Nanobody design against a putative helix-turn-helix regulatory protein from Gammaproteobacteria

Target sequence: MSLNSQDWHRADIRVALEKRGTNLRTLSVKAGLAADTLRNALIRPWPKGEKIIAQAIGVEPAVIWPSRYSKQ

Starting nanobody, numbered sequentially along the chain: QVQLVETGGGLVQAGGSLRLSCVASGGVSSIISIGWFRQAPGKERDFVAGIIMENDNTYYQDSVKGRFTISRDNAKNTVYLQMNSLKPEDTAVYYCKAYLRAPGSPGVVVSVWGRGTLVTVSS

The predicted pose of the binder on its target:
């Protein structure tokens, strides 16, 4: 069993999106944002952008960014 | 279409244990990940633990690490949450949620929720 509490590396996030047939630019446009705006979620906390990315990958945002969702 | 049913909730004394089950049916091969959530009265539904089907990687909210274990039985389409050393603050309705690839919509991911199972931990 693997326990992982560290945030995903940005390269792993991009690979996960690619495995789903999408990318940050495409997701940004589909969300009504300027192209590639979602890359800002890789740089700093942004709950809306995090939800969009995590939904597209198929995991909770807390799985990708444990450090940003540590409440307890 | 994927459906999720939680079982195993009940009343337990503090320090006790319970095992919850999330049984998936329907197009289960489309499931990407399953997570457990809990909702106490008057609070938002909070992530507890998750598992990714592709690699069995597991993730836990800090407050349950070392006490709760998520696992699955590949043969039964079932994800478990083993809850040990239960505390009164663990009292909540526990839900499972699945992310899955949408049928007929390549590249689209959707989610479904189970109906929930009540866990009450008495002091």
């Amino acid at each position: 069993m693997s326990l992982n509490s560290q945030d995903w590396h940005r390269a792993d996030i991009r690979v996960a999106l690619e495995k789903r047939g999408t990318n940050l630019r495409t997701l940004s446009v589909k969300a009504g944002l300027a192209a590639d705006t979602l890359r800002n979620a890789l740089i700093r906390p942004w709950p809306k952008g995090e939800k969009i990315i995590a939904q597209a990958i198929g995991v909770e945002p807390a799985v990708i960014w444990p450090s940003r969702y540590s409440k307890q | 279409q994927v459906q999720l049913v939680e079982t195993g909730g009940g009343l337990v004394q503090a320090g006790g244990s319970l095992r919850l089950s999330c049984v998936a049916s329907g197009g289960v091969s489309s499931i990407i990940s399953i997570g457990w959530f809990r909702q106490a009265p008057g609070k938002e539904r909070d992530f507890v633990a998750g598992i990714i089907m592709e690699n069995d990687n597991t993730y836990y909210q800090d407050s349950v690490k070392g006490r709760f274990t998520i696992s699955r039985d590949n043969a039964k389409n079932t994800v478990y949450l083993q809850m040990n050393s239960l505390k009164p603050e663990d009292t909540a309705v526990y839900y499972c949620k699945a992310y899955l690839r949408a049928p007929g919509s390549p590249g689209v991911v959707v989610s479904v929720w189970g109906r929930g199972t009540l866990v009450t931990v008495s002091s």

All structures and binding effects described here came from computation, not measurement.

Candidate 1. The starting nanobody received Y59M and K97N. In CDR2, Y59 had rested against target N4 and V63, while K97 in CDR3 had formed a salt bridge with target E60. The predicted effect was strongly negative. No binding position could be modelled reliably, and the loss of either the aromatic ring or the long, charged side chain could have been responsible.

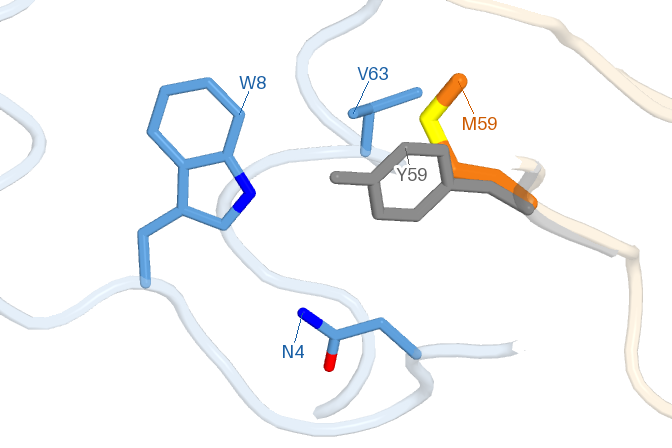
Y59M overlaid on the earlier pose near target N4, W8 and V63, with the old side chain gray, the new one orange and target residues blue. Throughout, dashed lines are the polar contacts of just the one model drawn; the text goes by what most predictions agree on, which may be fewer bonds.

Candidate 2. I52F changed a CDR2 residue that lay against target V59. It scored far below the incumbent, still the starting design. The complex could not be predicted with confidence, suggesting that a rigid phenyl ring was too bulky for the space that isoleucine filled.

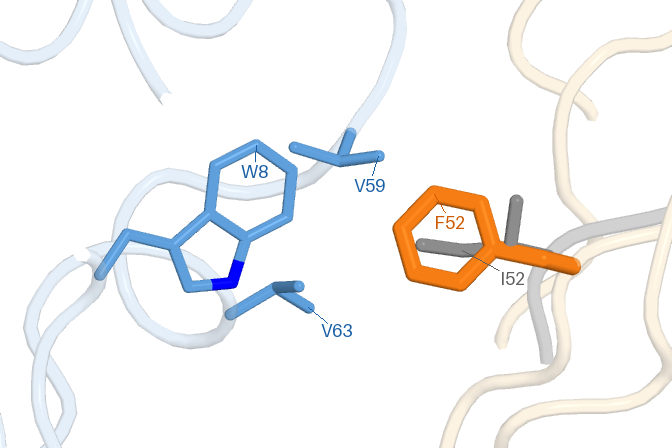
I52F overlaid on the earlier pose, with target W8, V59 and V63.

Candidate 3. T58I in CDR2 was paired with A102R in CDR3. T58 had grazed target L3 and N4, and A102 had no consistent target contact. Predicted affinity increased, and this became the incumbent. Neither new side chain added a contact, but binder Y59 now met target A62 and P66, and binder G107 formed a backbone-to-backbone hydrogen bond with target R20. The benefit may have been indirect and could not be assigned to either mutation.

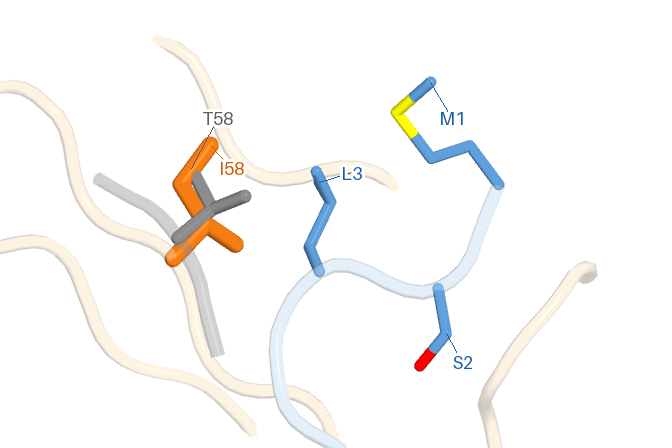
T58I beside target M1, S2 and L3.

Candidate 4. I52S and I58L both altered CDR2, where I52 sat against target W8 and V59 and I58 brushed target L3 and N4. The pair underperformed the incumbent in silico. L58 remained peripheral, while S52 had no stable contact. Salt bridges appeared from binder D46 to target K71 and from binder E54 to target R20, but probably did not make up for the lost hydrophobic packing.

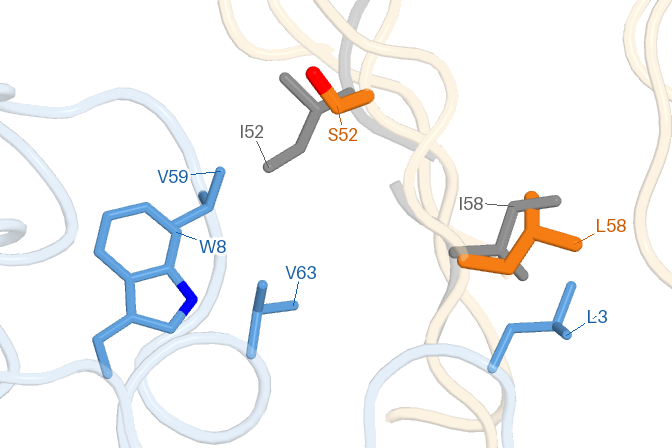
I58L and I52S, with target L3, W8, V59 and V63.

Candidate 5. V28I in CDR1 and L100Y in CDR3 replaced residues with no lasting target contact. The predicted effect was positive, and both mutations were carried forward. The new side chains also stayed off the target, and the hydrogen bond from binder G107 to target R20 disappeared. The contacts did not explain the gain, though an effect on loop shape was possible.

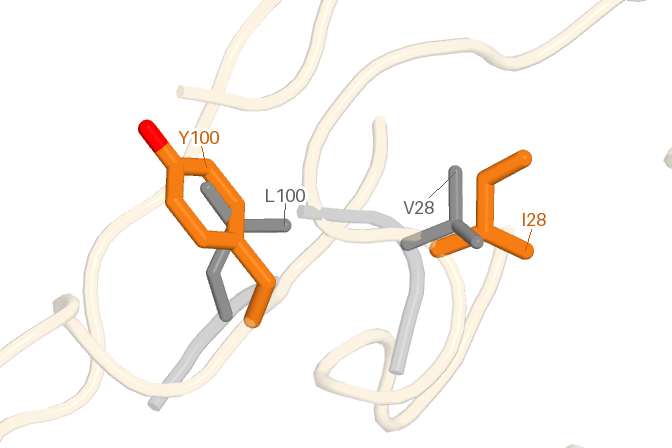
V28I and L100Y, with no target residue near enough to draw.

Candidate 6. S111V changed a CDR3 serine that did not consistently reach the target. It scored below the incumbent. Valine just reached target Q55, but binder F47 lost its contact with target V63, and binder Y59 lost those with target A62 and P66. The branched side chain may have nudged the nanobody away from more useful packing.

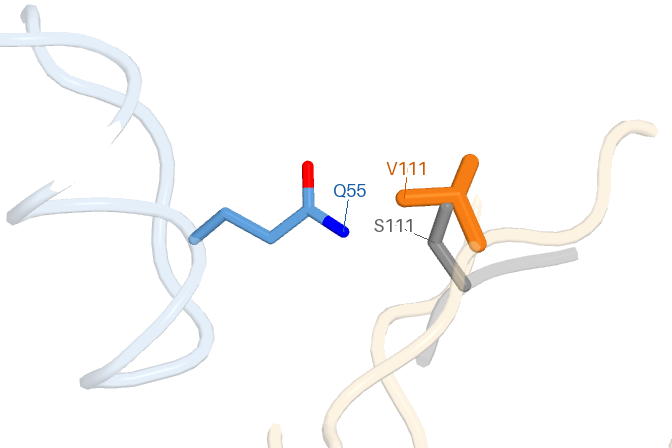
S111V next to target Q55.

Candidate 7. S33G was combined with Y59P. S33 in CDR1 had hydrogen-bonded to the backbone of target G58, and Y59 had leaned on target A62 and P66. Predicted affinity decreased sharply. No credible binding arrangement emerged. Glycine removed the hydrogen-bonding hydroxyl, while proline removed the aromatic ring and could have distorted the strand, so either might have been the cause.

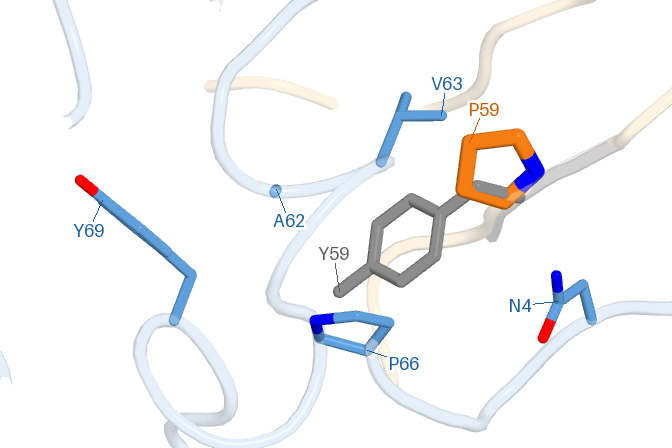
Y59P overlaid on the earlier pose, with target N4, A62, V63, P66 and Y69.

Candidate 8. K97S replaced the lysine that formed the salt bridge with target E60. On its own, this mutation scored far below the incumbent. Serine made no regular target contact, the nanobody shifted, and binder Y59 came away from target P66. A short side chain apparently could neither reach the glutamate nor fill the space that lysine left.

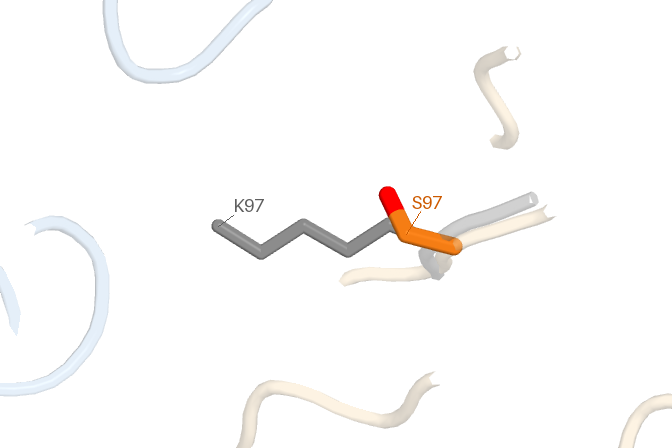
K97S with the old binder overlaid on the new pose and no target residue near enough to draw.

Candidate 9. R101P changed a CDR3 arginine that had no persistent contact with the target. It outperformed the incumbent in silico and took its place. Proline touched target R20 only lightly. It may have helped by stiffening the loop, or by removing a positive charge near that target arginine.

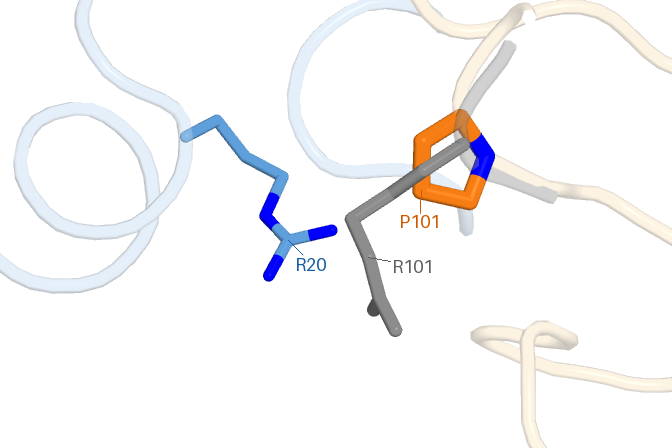
R101P near target R20.

Candidate 10. I52V came with S111L. I52 had nestled against target W8 and V59, and S111 now skimmed target Q55. The predicted effect was negative. V52 only grazed target V59 and V63, and L111 remained marginal at target Q55. Binder V109 gained packing against that glutamine, but binder E54 lost its salt bridge to target K19. Valine may have underfilled its site, although the leucine could also have contributed.

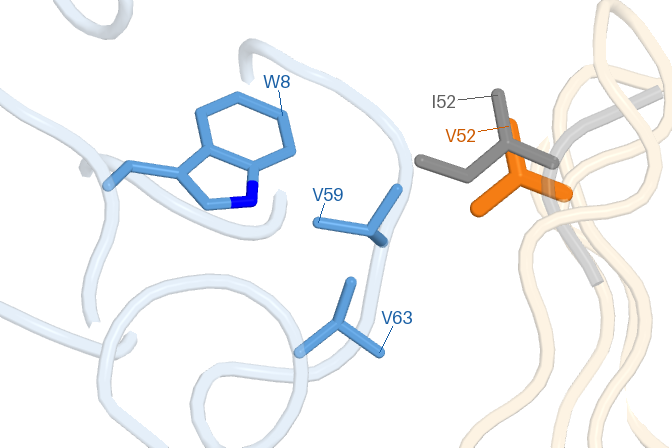
I52V with target W8, V59 and V63.

Candidate 11. K97M and G107Q were made together in CDR3, where K97 paired with target E60 and G107 brushed target R20. Predicted affinity was essentially unchanged, and the incumbent stayed. M97 lightly touched target E60, Q107 skimmed target R20, G21 and K30, and the bridge from binder E54 to target K19 was lost. The charge at position 97 was thus dispensable in this pairing. Methionine may have preserved enough of lysine's length, or glutamine may have offset a loss.

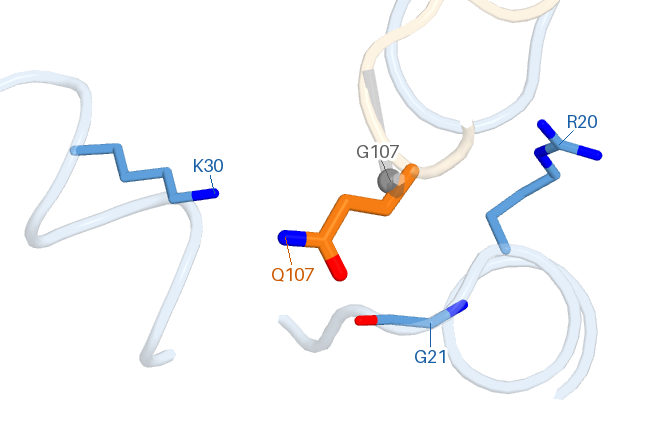
G107Q beside target R20, G21 and K30.

Candidate 12. K97P and P101V exchanged the salt-bridge partner of target E60 and the proline that grazed target R20. The candidate underperformed badly in silico. Its placement on the target was uncertain. Proline at 97 lacked lysine's reach and could have disrupted the strand leading into CDR3, but the contribution of P101V was not isolated.

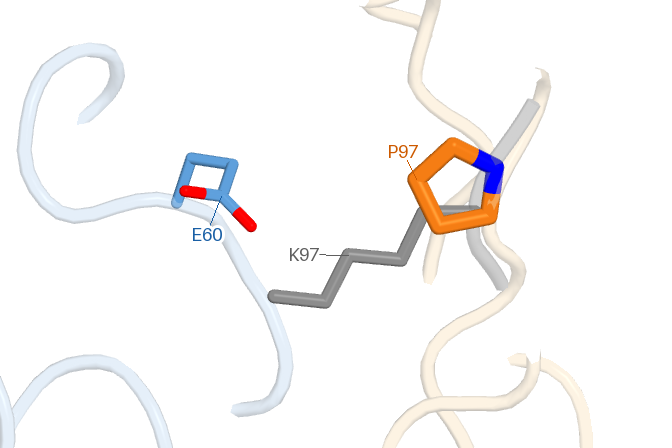
K97P overlaid on the earlier pose near target E60.

Candidate 13. I32L altered a CDR1 residue lying against target R20 and G58. It scored about level with the incumbent and was not kept. Leucine preserved both contacts, and binder S33 gained one with target V59. The site seemed to accept either branching pattern in a hydrophobic side chain of this size.

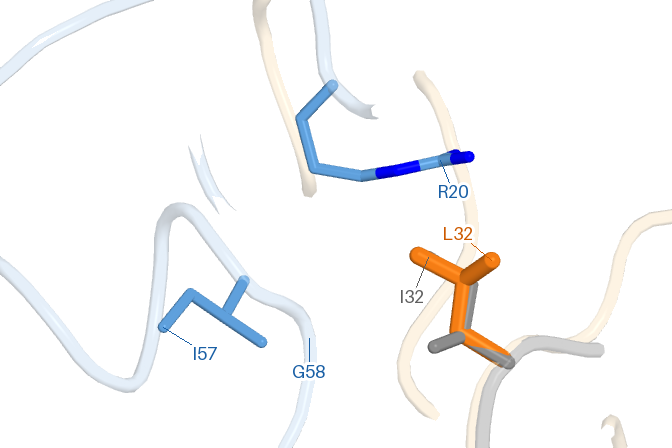
I32L with target R20, I57 and G58.

Candidate 14. V109L changed the CDR3 residue whose backbone hydrogen-bonded to target Q55. Predicted affinity decreased steeply. The hydrogen bond survived, so the contacts offered no explanation. Valine's compact shape and preference for an extended backbone may have suited this stretch better.

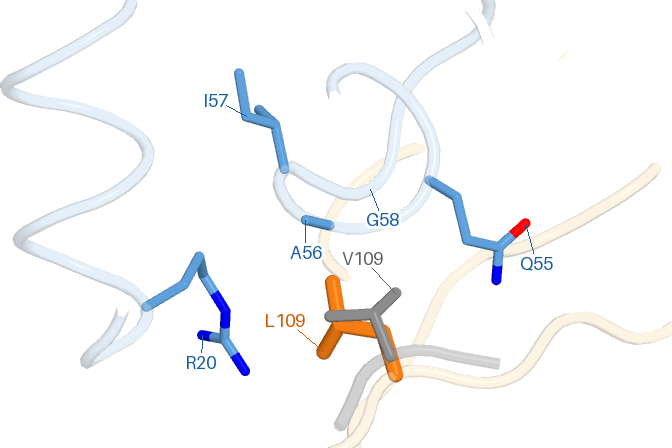
V109L among target R20, Q55, A56, I57 and G58.

Candidate 15. S33W replaced the serine that hydrogen-bonded to the backbone of target G58. The predicted effect was severely negative. No dependable model of the complex resulted. A large indole probably could not fit where a small hydroxyl had approached the target's main chain so closely.

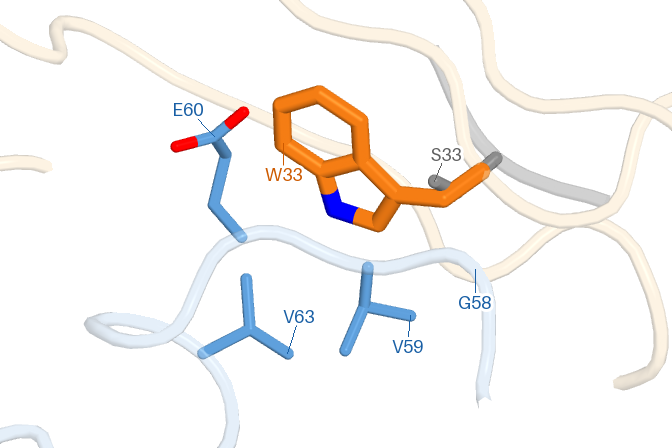
S33W overlaid on the earlier pose, with target G58, V59, E60 and V63.

Candidate 16. S33I was paired with V110I. S33 had held the hydrogen bond to target G58, and V110 in CDR3 had brushed target Q55. This scored below the incumbent. The nanobody moved, bringing I33 against target W8 and leaving I110 without a stable contact. Binder F47 traded target E60 for P66, binder I52 and N55 reached target D12, and binder I32 left target R20 and G58. Losing the serine's hydrogen bond may have allowed the move.

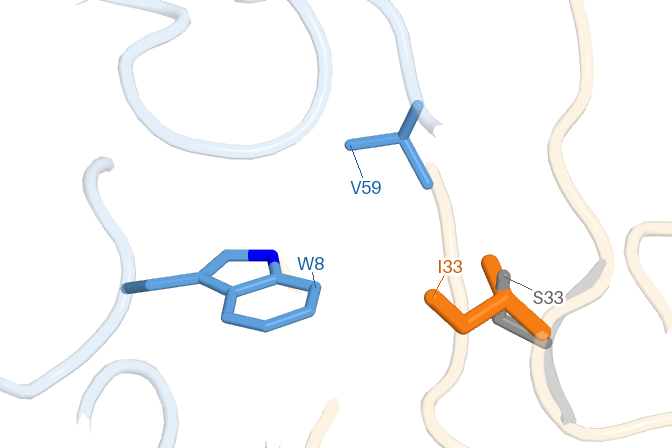
S33I with the old binder overlaid on the new pose, near target W8 and V59.

Candidate 17. Y99N and G107F both altered CDR3. Y99 had lain across target Q55, G58, V59 and E60 and hydrogen-bonded to E60, while G107 had grazed target R20. The pair fell far below the incumbent in silico. N99 hydrogen-bonded to target E60 and the backbone of G58, but kept packing only with G58. F107 settled against target R20 and G21, and binder K97 added packing with target E60. Hydrogen bonds probably could not replace the ring's broad coverage, though G107F may have carried its own cost.

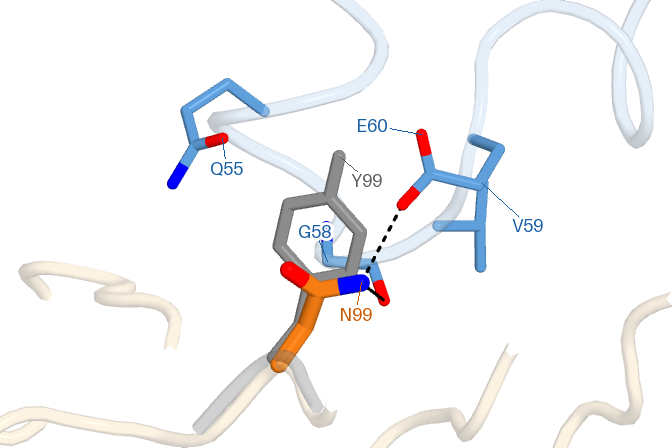
Y99N with target Q55, G58, V59 and E60.

The best design overall was candidate 9, which carried V28I, T58I, L100Y, R101P and A102R. It scored far above the starting nanobody and had a confidently predicted interface.

Final sequence: QVQLVETGGGLVQAGGSLRLSCVASGGISSIISIGWFRQAPGKERDFVAGIIMENDNIYYQDSVKGRFTISRDNAKNTVYLQMNSLKPEDTAVYYCKAYYPRPGSPGVVVSVWGRGTLVTVSS

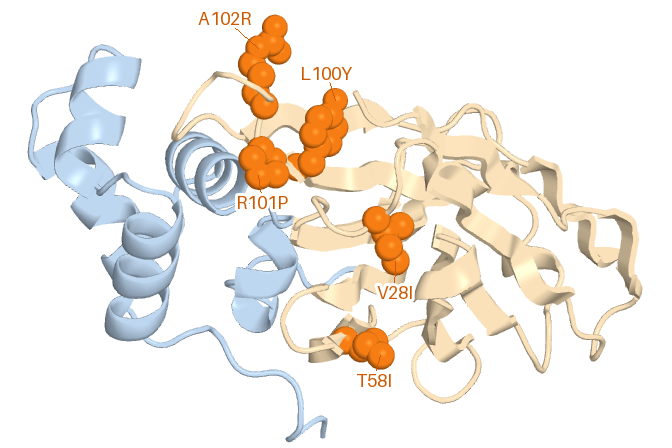
The final complex, with the target pale blue, the binder pale orange and side chains that differ from the start as orange spheres.

The predictions favored a binder that covered target Q55 through V63, especially the G58–E60 loop. Binder Y99 spanned this patch with its ring, and framework F37 and F47 met target E60, with F47 extending to A62 and V63. Binder Y59 also covered target V63, although its value was never tested alone. At the edges, binder E54 and D46 formed salt bridges with target K19 and K71.

On the binder, the models preferred a small hydrogen-bonding serine at 33, a medium hydrophobic residue at 32, isoleucine at 52 and valine at 109. Position 97 appeared to need a long side chain facing target E60, either lysine or, alongside G107Q, methionine. The predictions argued against extra bulk at 33, 52, 109 and 111, against shortening 97 and, less certainly, against shrinking 52 or removing the rings at 59 and 99. The predicted gains all came from leaving the main contact residues intact and changing loop positions with little or no target contact.